User: How can a binder grip a surface that mixes exposed backbone, greasy side chains and charged arginines? My target is a META domain-containing protein from Actinomycetota.

Target: MTDDLQGSWTITELLPDRTHPQTAEITFDEGRLHFYAGCNRAMGSYTFDGATLVAGPVAMTLMYCPDMSAEEHLVRALAEPLDITIDDGSLTATGPAGGFTARRAPTPA

Starting minibinder: GIEVYFSRLGNKVRVEVRMRDEGSDEWFYAEIIVNMGDVDVEELLRSFRELFEDQFGRPLTEEEYRELKRLLEEKLKEFLEENQ

Predicted complex (target, then binder):
Amino acid sequence: MTDDLQGSWTITELLPDRTHPQTAEITFDEGRLHFYAGCNRAMGSYTFDGATLVAGPVAMTLMYCPDMSAEEHLVRALAEPLDITIDDGSLTATGPAGGFTARRAPTPA
Amino acid sequence: GIEVYFSRLGNKVRVEVRMRDEGSDEWFYAEIIVNMGDVDVEELLRSFRELFEDQFGRPLTEEEYRELKRLLEEKLKEFLEENQ
């Protein structure tokens, strides 16, 4: 089964408020995810059936930063099932606790 | 050394790891919050290992891995006995 979710994504908007995080990235790698939104790093498991992403518990480092709102949003969104749509390098994730949009991270030639 | 803490957070369990990397004298601090019925030492170990290796750019030593696993098992047992 081809997993279009596989790889790295630069998060462009946090949904539904359409906030633009300064630095946010999420990577999916064969059932393991990790993300970074400017402060702490986070890692955990996920399942994806081609439409719905369900994340397991997320381990996070415990640093304090002045603005942690993007990572807090991602933790909340990932705690609920997310409906995933992928179209030509664009990803949209939506769920009951929020979501995000992302573009596939560039790969070197 | 390595320190491991389990604490109750409502209907969930907070698992915290603190490790000093003696070579660099830097600290690793991390947590996972899991549902009470879903505590799995192998999953905890995998997640903390991944975060550590990401932060320090090296694998855990065999001794570090064994000690982290031992402490996770020991502290979980203590936590369950205290929260019956």
């Amino acid at each position: 089964m081809t997993d279009d979710l596989q790889g790295s994504w630069t998060i462009t908007e946090l949904l539904p408020d359409r906030t633009h995080p300064q630095t946010a990235e999420i990577t999916f790698d064969e059932g393991r995810l990790h993300f970074y939104a400017g402060c702490n790093r986070a890692m955990g498991s996920y399942t994806f059936d081609g439409a719905t992403l369900v994340a397991g518990p997320v381990a996070m480092t415990l640093m304090y930063c002045p603005d942690m709102s993007a990572e807090e949003h991602l933790v909340r969104a990932l705690a609920e099932p997310l409906d995933i749509t992928i179209d030509d390098g664009s990803l949209t994730a939506t769920g009951p606790a929020g979501g995000f949009t992302a573009r596939r991270a560039p790969t070197p030639a | 050394g390595i320190e491991v803490y389990f604490s109750r957070l409502g209907n969930k369990v907070r698992v915290e790891v603190r490790m000093r990397d003696e070579g660099s004298d830097e600290w690793f601090y991390a947590e996972i919050i899991v549902n009470m019925g879903d505590v799995d030492v192998e999953e905890l170990l995998r997640s903390f290992r991944e975060l550590f290796e990401d932060q320090f750019g090296r694998p855990l030593t065999e001794e570090e891995y064994r000690e982290l696993k031992r402490l996770l098992e020991e502290k979980l047992k203590e936590f369950l006995e205290e929260n019956q």

Expert: This binder pairs a strand with the target's backbone and lays a helix across its side chains. All structures and binding effects here are computed, not measured. Mutated residues are the binder's, and the partners they touch are the target's. Each mutant is compared with the baseline, the best design so far.

User: Glu31 pairs with Met60's backbone, Glu50 salt-bridges Arg32, and Leu51 nestles against Met43 and Ala59. What about arginine, lysine and isoleucine in their respective places?

Expert: Predicted affinity falls sharply, and no reliable pose emerges. Lysine may repel target Arg32, though its effect isn't isolated.

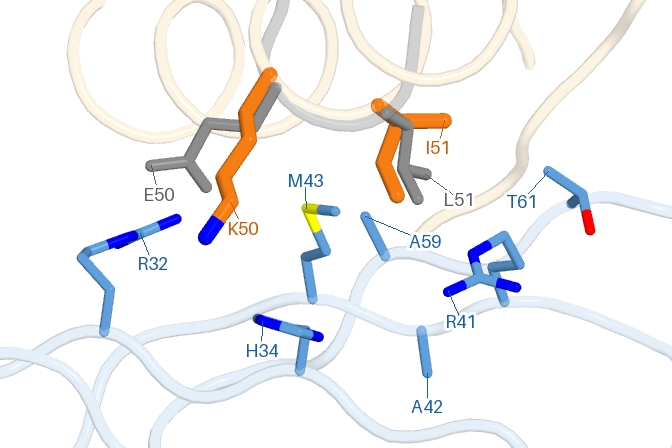
Isoleucine in place of Leu51 and lysine in place of Glu50, overlaid on the earlier pose near target Arg32 and Met43, with old side chains gray, new orange and target blue. Dashes in these pictures mark polar contacts in a single prediction; the text follows the consensus of the predictions, so the two can differ.

User: Next, leucine in place of Ile32, aspartate in place of Ile33, and arginines in place of Glu43 and Glu50? Ile32 touches Pro57, Ile33 grazes it, and both glutamates bridge to Arg32.

Expert: The modelled interaction gets much weaker, with no dependable pose. Added positive charge facing target Arg32 is a plausible cause.

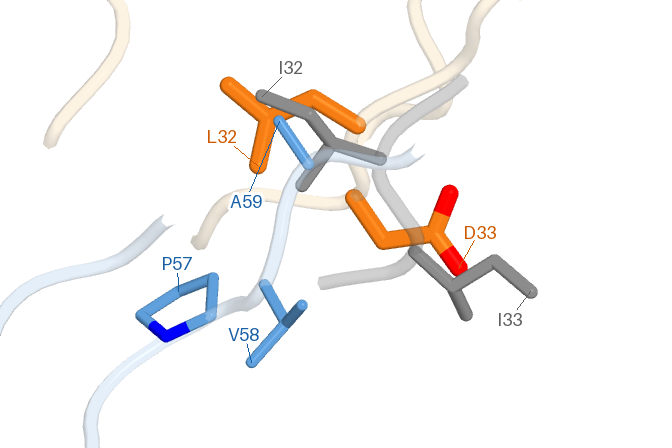
Leucine and aspartate in place of Ile32 and Ile33, near target Pro57, Val58 and Ala59.

User: And valine in place of Ile32, methionine in place of Ser47, arginine in place of Leu51 and serine in place of Asp54? Ser47 hydrogen-bonds to Arg32; Asp54 salt-bridges Arg41.

Expert: Predicted affinity is far lower, and the binder's placement uncertain. Arginine probably suits leucine's greasy niche poorly.

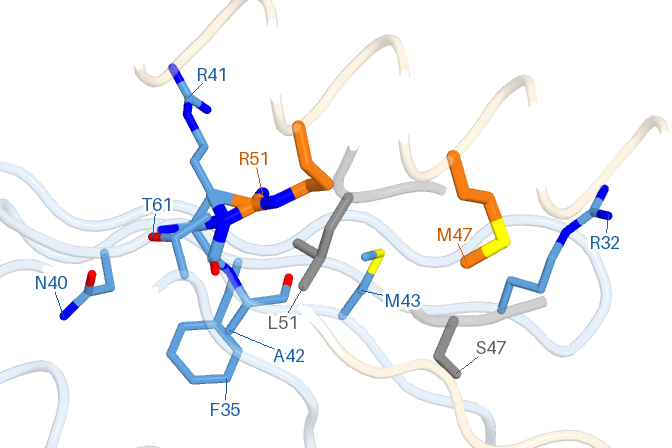
Arginine and methionine in place of Leu51 and Ser47, near target Arg32, Arg41 and Met43.

User: What about alanine in place of Tyr29, glutamine in place of Glu31 and methionine in place of Leu44? The first two pair with the backbone of Leu62 and Met60; Leu44 lacks lasting contact.

Expert: Predicted affinity rises, making this the baseline. Both backbone bonds persist, and Ala29 now rests against Leu62, which may help.

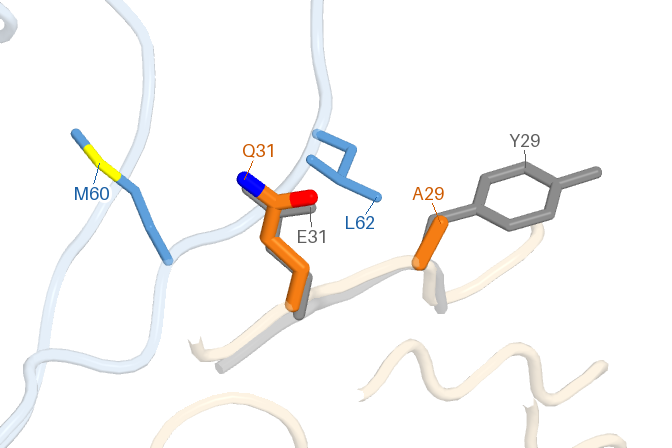
Glutamine and alanine in place of Glu31 and Tyr29, beside target Met60 and Leu62.

User: Valine in place of Ile32, alanine in place of Glu43 and lysine in place of Arg46? Ile32 now touches Ala59; the others meet Arg32.

Expert: Predicted affinity holds level, so the baseline stays. Valine adds contact with Pro57 and Val58. The lost salt bridge seems dispensable or compensated.

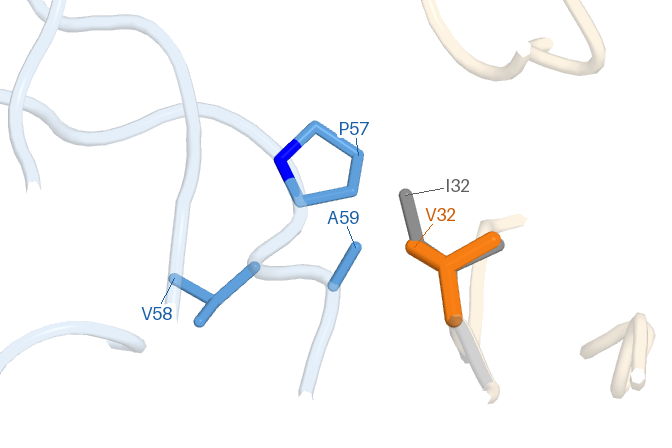
Valine in place of Ile32, by target Pro57, Val58 and Ala59.

User: Isoleucine in place of Ala30, which grazes Met60, with leucine and tryptophan in place of Glu43 and Ser47, both partners of Arg32?

Expert: That is computed to be very unfavorable. Ile30 meets Met60 and Thr61, and Trp47 reaches Pro57, but the new packing apparently cannot replace the polar bonds to target Arg32.

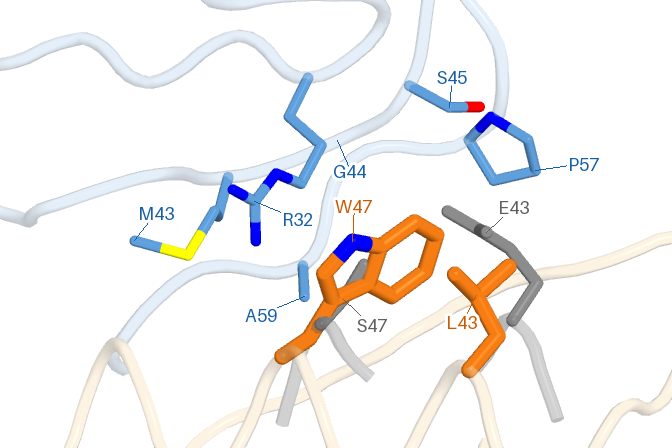
Tryptophan and leucine in place of Ser47 and Glu43, near target Arg32 and Pro57.

User: Aspartate in place of Glu16, isoleucine in place of Glu50 and glutamate in place of Gln55? The originals touch Leu62, Arg32 and, faintly, Thr61.

Expert: Predicted affinity falls steeply. Ile50 retains contact with Met43 but cannot form a salt bridge, probably a major cost.

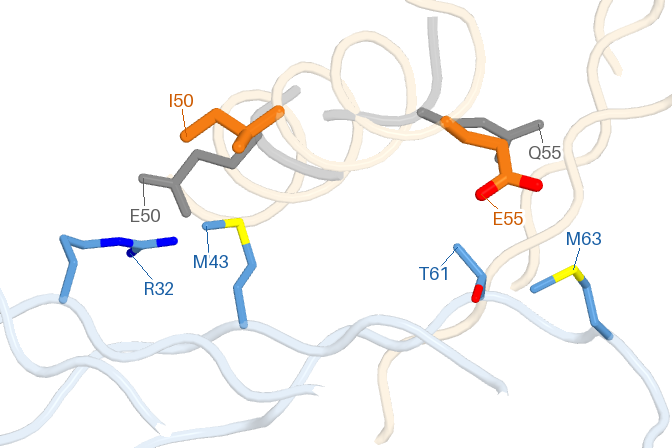
Isoleucine and glutamate in place of Glu50 and Gln55, near target Arg32, Met43 and Thr61.

User: Tyrosine in place of Val34, leucine in place of Phe48, valine in place of Leu51 and glutamine in place of Asp54? Val34 touches Pro57, Phe48 nothing consistently, and the others Arg41 and Met43.

Expert: The modelled interaction gets weaker. Valine reaches less of the target, and glutamine loses the Arg41 salt bridge, but neither can be singled out.

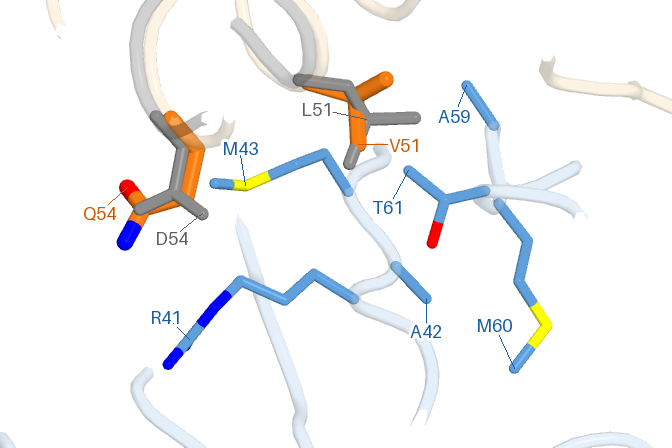
Valine and glutamine in place of Leu51 and Asp54, near target Arg41 and Met43.

User: Histidine in place of Phe28, asparagine in place of Ser47 and valine in place of Leu51? The originals brush Thr61, bond to Arg32 and cover the Met43 patch.

Expert: Predicted affinity is higher, and this becomes the baseline. Asn47 hydrogen-bonds to both Arg32 and Pro57's backbone, plausibly anchoring the helix. Binder Phe48 and Gln55 settle against Ala59 and Thr61, although Glu43 loses its salt bridge.

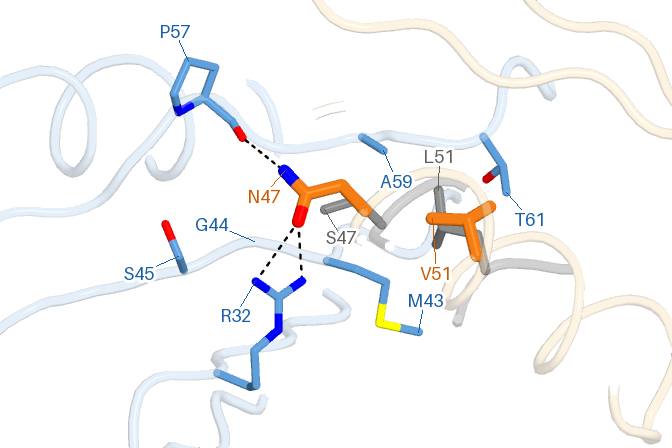
Valine and asparagine in place of Leu51 and Ser47, near target Arg32, Met43 and Pro57.

User: Phenylalanine in place of Ala30, valine in place of Ile32 and leucine in place of Glu43? Currently these skim Thr61, touch Ala59 and hydrogen-bond to Ser45.

Expert: The modelled interaction gets far weaker. Phe30 presses on Thr61, while binder Val51 leaves Ala59. The ring may wedge the surfaces apart.

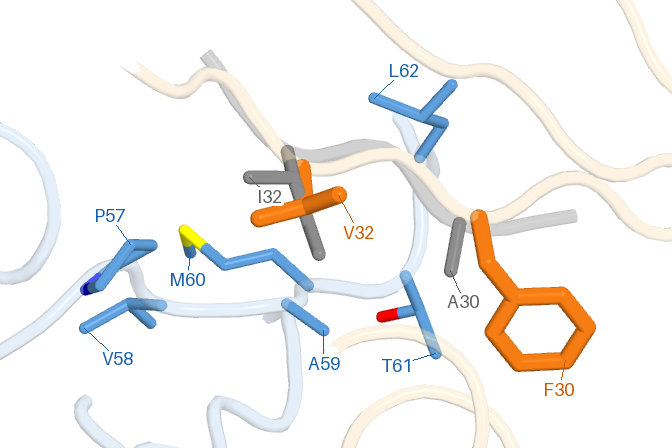
Valine and phenylalanine in place of Ile32 and Ala30, along target Pro57 through Leu62.

User: Tryptophan in place of Ile32, glutamine in place of Asn47 and isoleucine in place of Asp54? Their partners include Ala59, Arg32 and Arg41, respectively.

Expert: Predicted affinity is much lower. Gln47 bonds to Pro57 but not Arg32, and the Arg41 salt bridge disappears. Tryptophan may crowd Ala59, which loses contact with binder Phe48 and Val51.

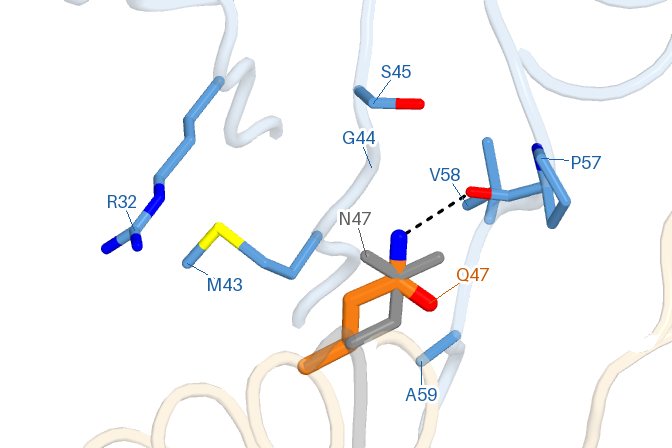
Glutamine in place of Asn47, near target Arg32 and Pro57.

User: Arginine in place of Ile33, leucine in place of Arg46, lysine in place of Glu50 and isoleucine in place of Val51? Ile33 grazes Pro57, the next two meet Arg32, and Val51 touches Met43 and Ala59.

Expert: This is computed to be strongly unfavorable. Isoleucine packs more widely, but Lys50 puts positive charge beside Arg32, likely turning attraction into repulsion.

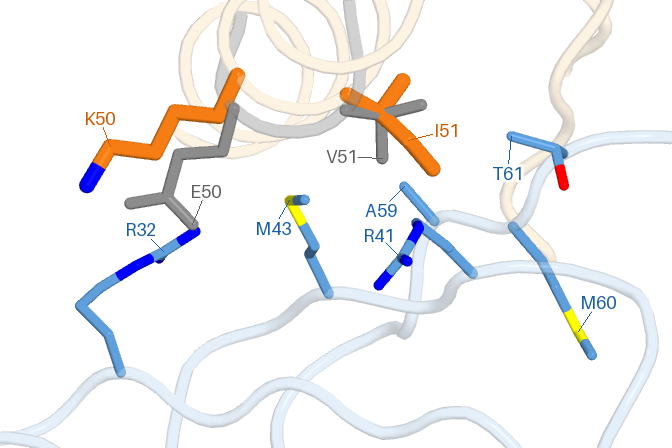
Isoleucine and lysine in place of Val51 and Glu50, near target Arg32 and Met43.

User: Leucine in place of Glu16, methionine in place of Ile32, glutamine in place of Asp38 and serine in place of Asp40? The first two touch Leu62 and Ala59; the loop aspartates have no stable partners.

Expert: The modelled interaction gets stronger, giving a new baseline. Met32 spans Pro57 and Ala59, binder Glu43 also reaches Pro57, and Leu16 only brushes Leu62. Flexible methionine may fit better, though shedding negative charge could also matter.

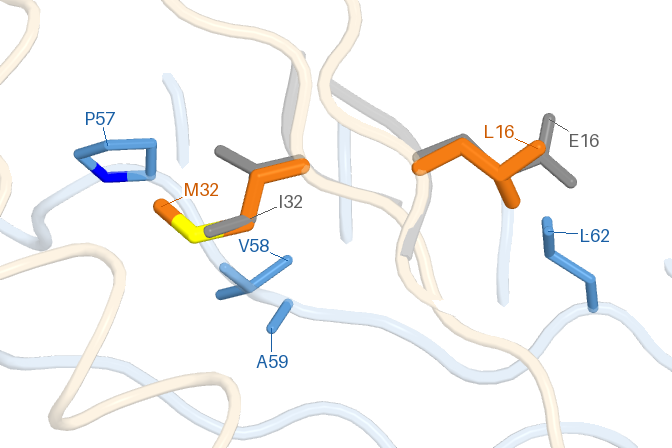
Methionine and leucine in place of Ile32 and Glu16, near target Pro57, Ala59 and Leu62.

User: Leucine in place of Glu43, which lies on Pro57, with glutamine and tyrosine in place of Arg46 and Glu50, both against Arg32?

Expert: Predicted affinity falls a long way. Tyr50 lies against Arg32, His34 and Met43, but that seems a poor substitute for the salt bridge.

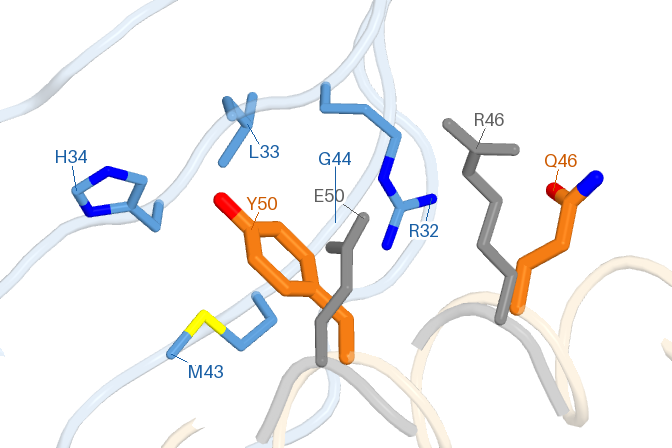
Tyrosine and glutamine in place of Glu50 and Arg46, near target Arg32, His34 and Met43.

User: Isoleucine in place of Arg18, proline in place of Ala29 and aspartate in place of Glu43? Arg18 has no regular partner, Ala29 pairs with Leu62, and Glu43 touches Pro57.

Expert: Predicted affinity is about unchanged, and the baseline stands. Proline, lacking an amide hydrogen, still touches Leu62 but loses the backbone bond, and Asp43 leaves Pro57. The contacts don't explain this tolerance.

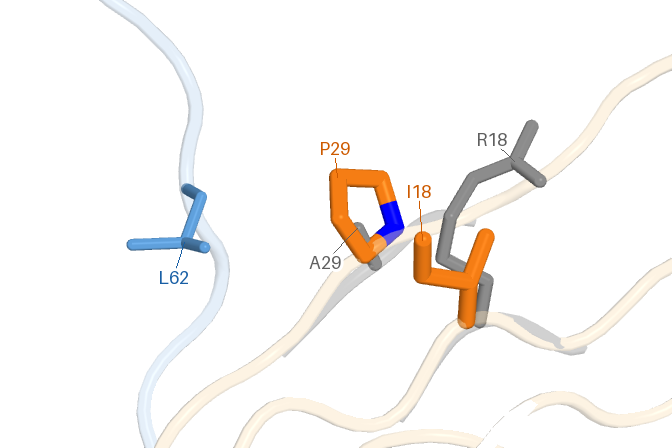
Proline and isoleucine in place of Ala29 and Arg18, with target Leu62.

User: Methionine in place of Val34, histidine in place of Leu45 and serine in place of Asp54? Val34 touches Pro57, Leu45 nothing steadily, and Asp54 salt-bridges Arg41.

Expert: The modelled interaction stays about as strong, leaving the baseline in place. Met34 keeps Pro57, while Ser54 scarcely reaches Arg41, suggesting that bridge is not essential.

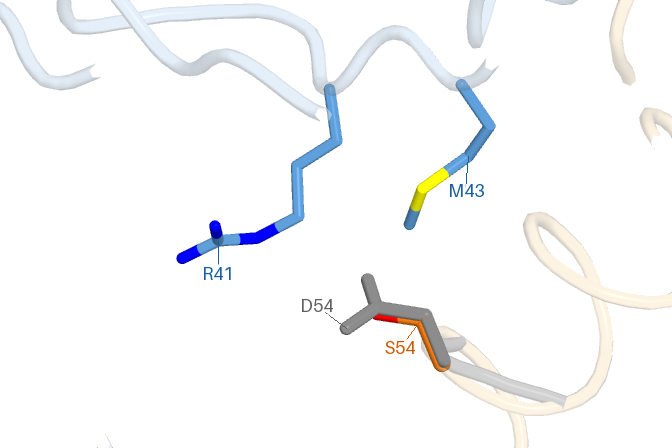
Serine in place of Asp54, near target Arg41 and Met43.

User: Which design is best overall?

Expert: The last baseline, with predicted affinity far above the start. It carries Leu16, His28, Ala29, Gln31, Met32, Gln38, Ser40, Met44, Asn47 and Val51.

Sequence: GIEVYFSRLGNKVRVLVRMRDEGSDEWHAAQMIVNMGQVSVEEMLRNFREVFEDQFGRPLTEEEYRELKRLLEEKLKEFLEENQ

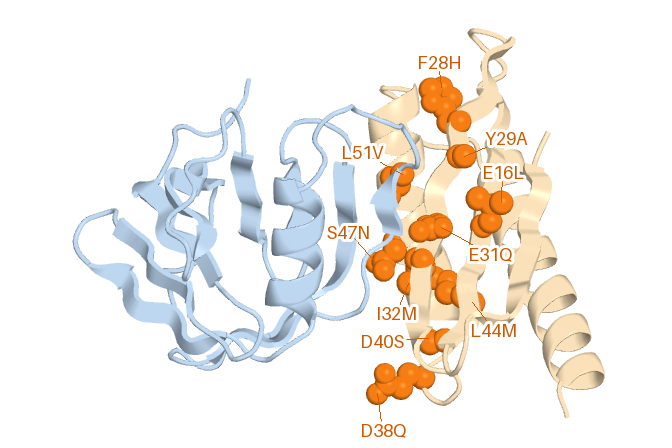
The final complex, with target pale blue, binder pale orange and side chains changed from the start as orange spheres.

User: What does this target want from a binder?

Expert: The predictions favor a strand whose positions 29 and 31 pair with target Leu62 and Met60, with methionine at 32 covering Pro57 and Ala59. On the helix, they favor asparagine at 47 linking target Arg32 and Pro57, glutamate at 50 facing Arg32, and a compact hydrophobic residue at 51 against Met43 and Ala59. Binder positions 43 and 54 accept some small replacements.

Because mutations come in groups, these individual roles are inferences. Still, every mutant lacking Glu50 has far lower predicted affinity. The predictions also argue against arginine at binder position 51, bulk at 30, leucine at 43, and tryptophan at 32 or 47.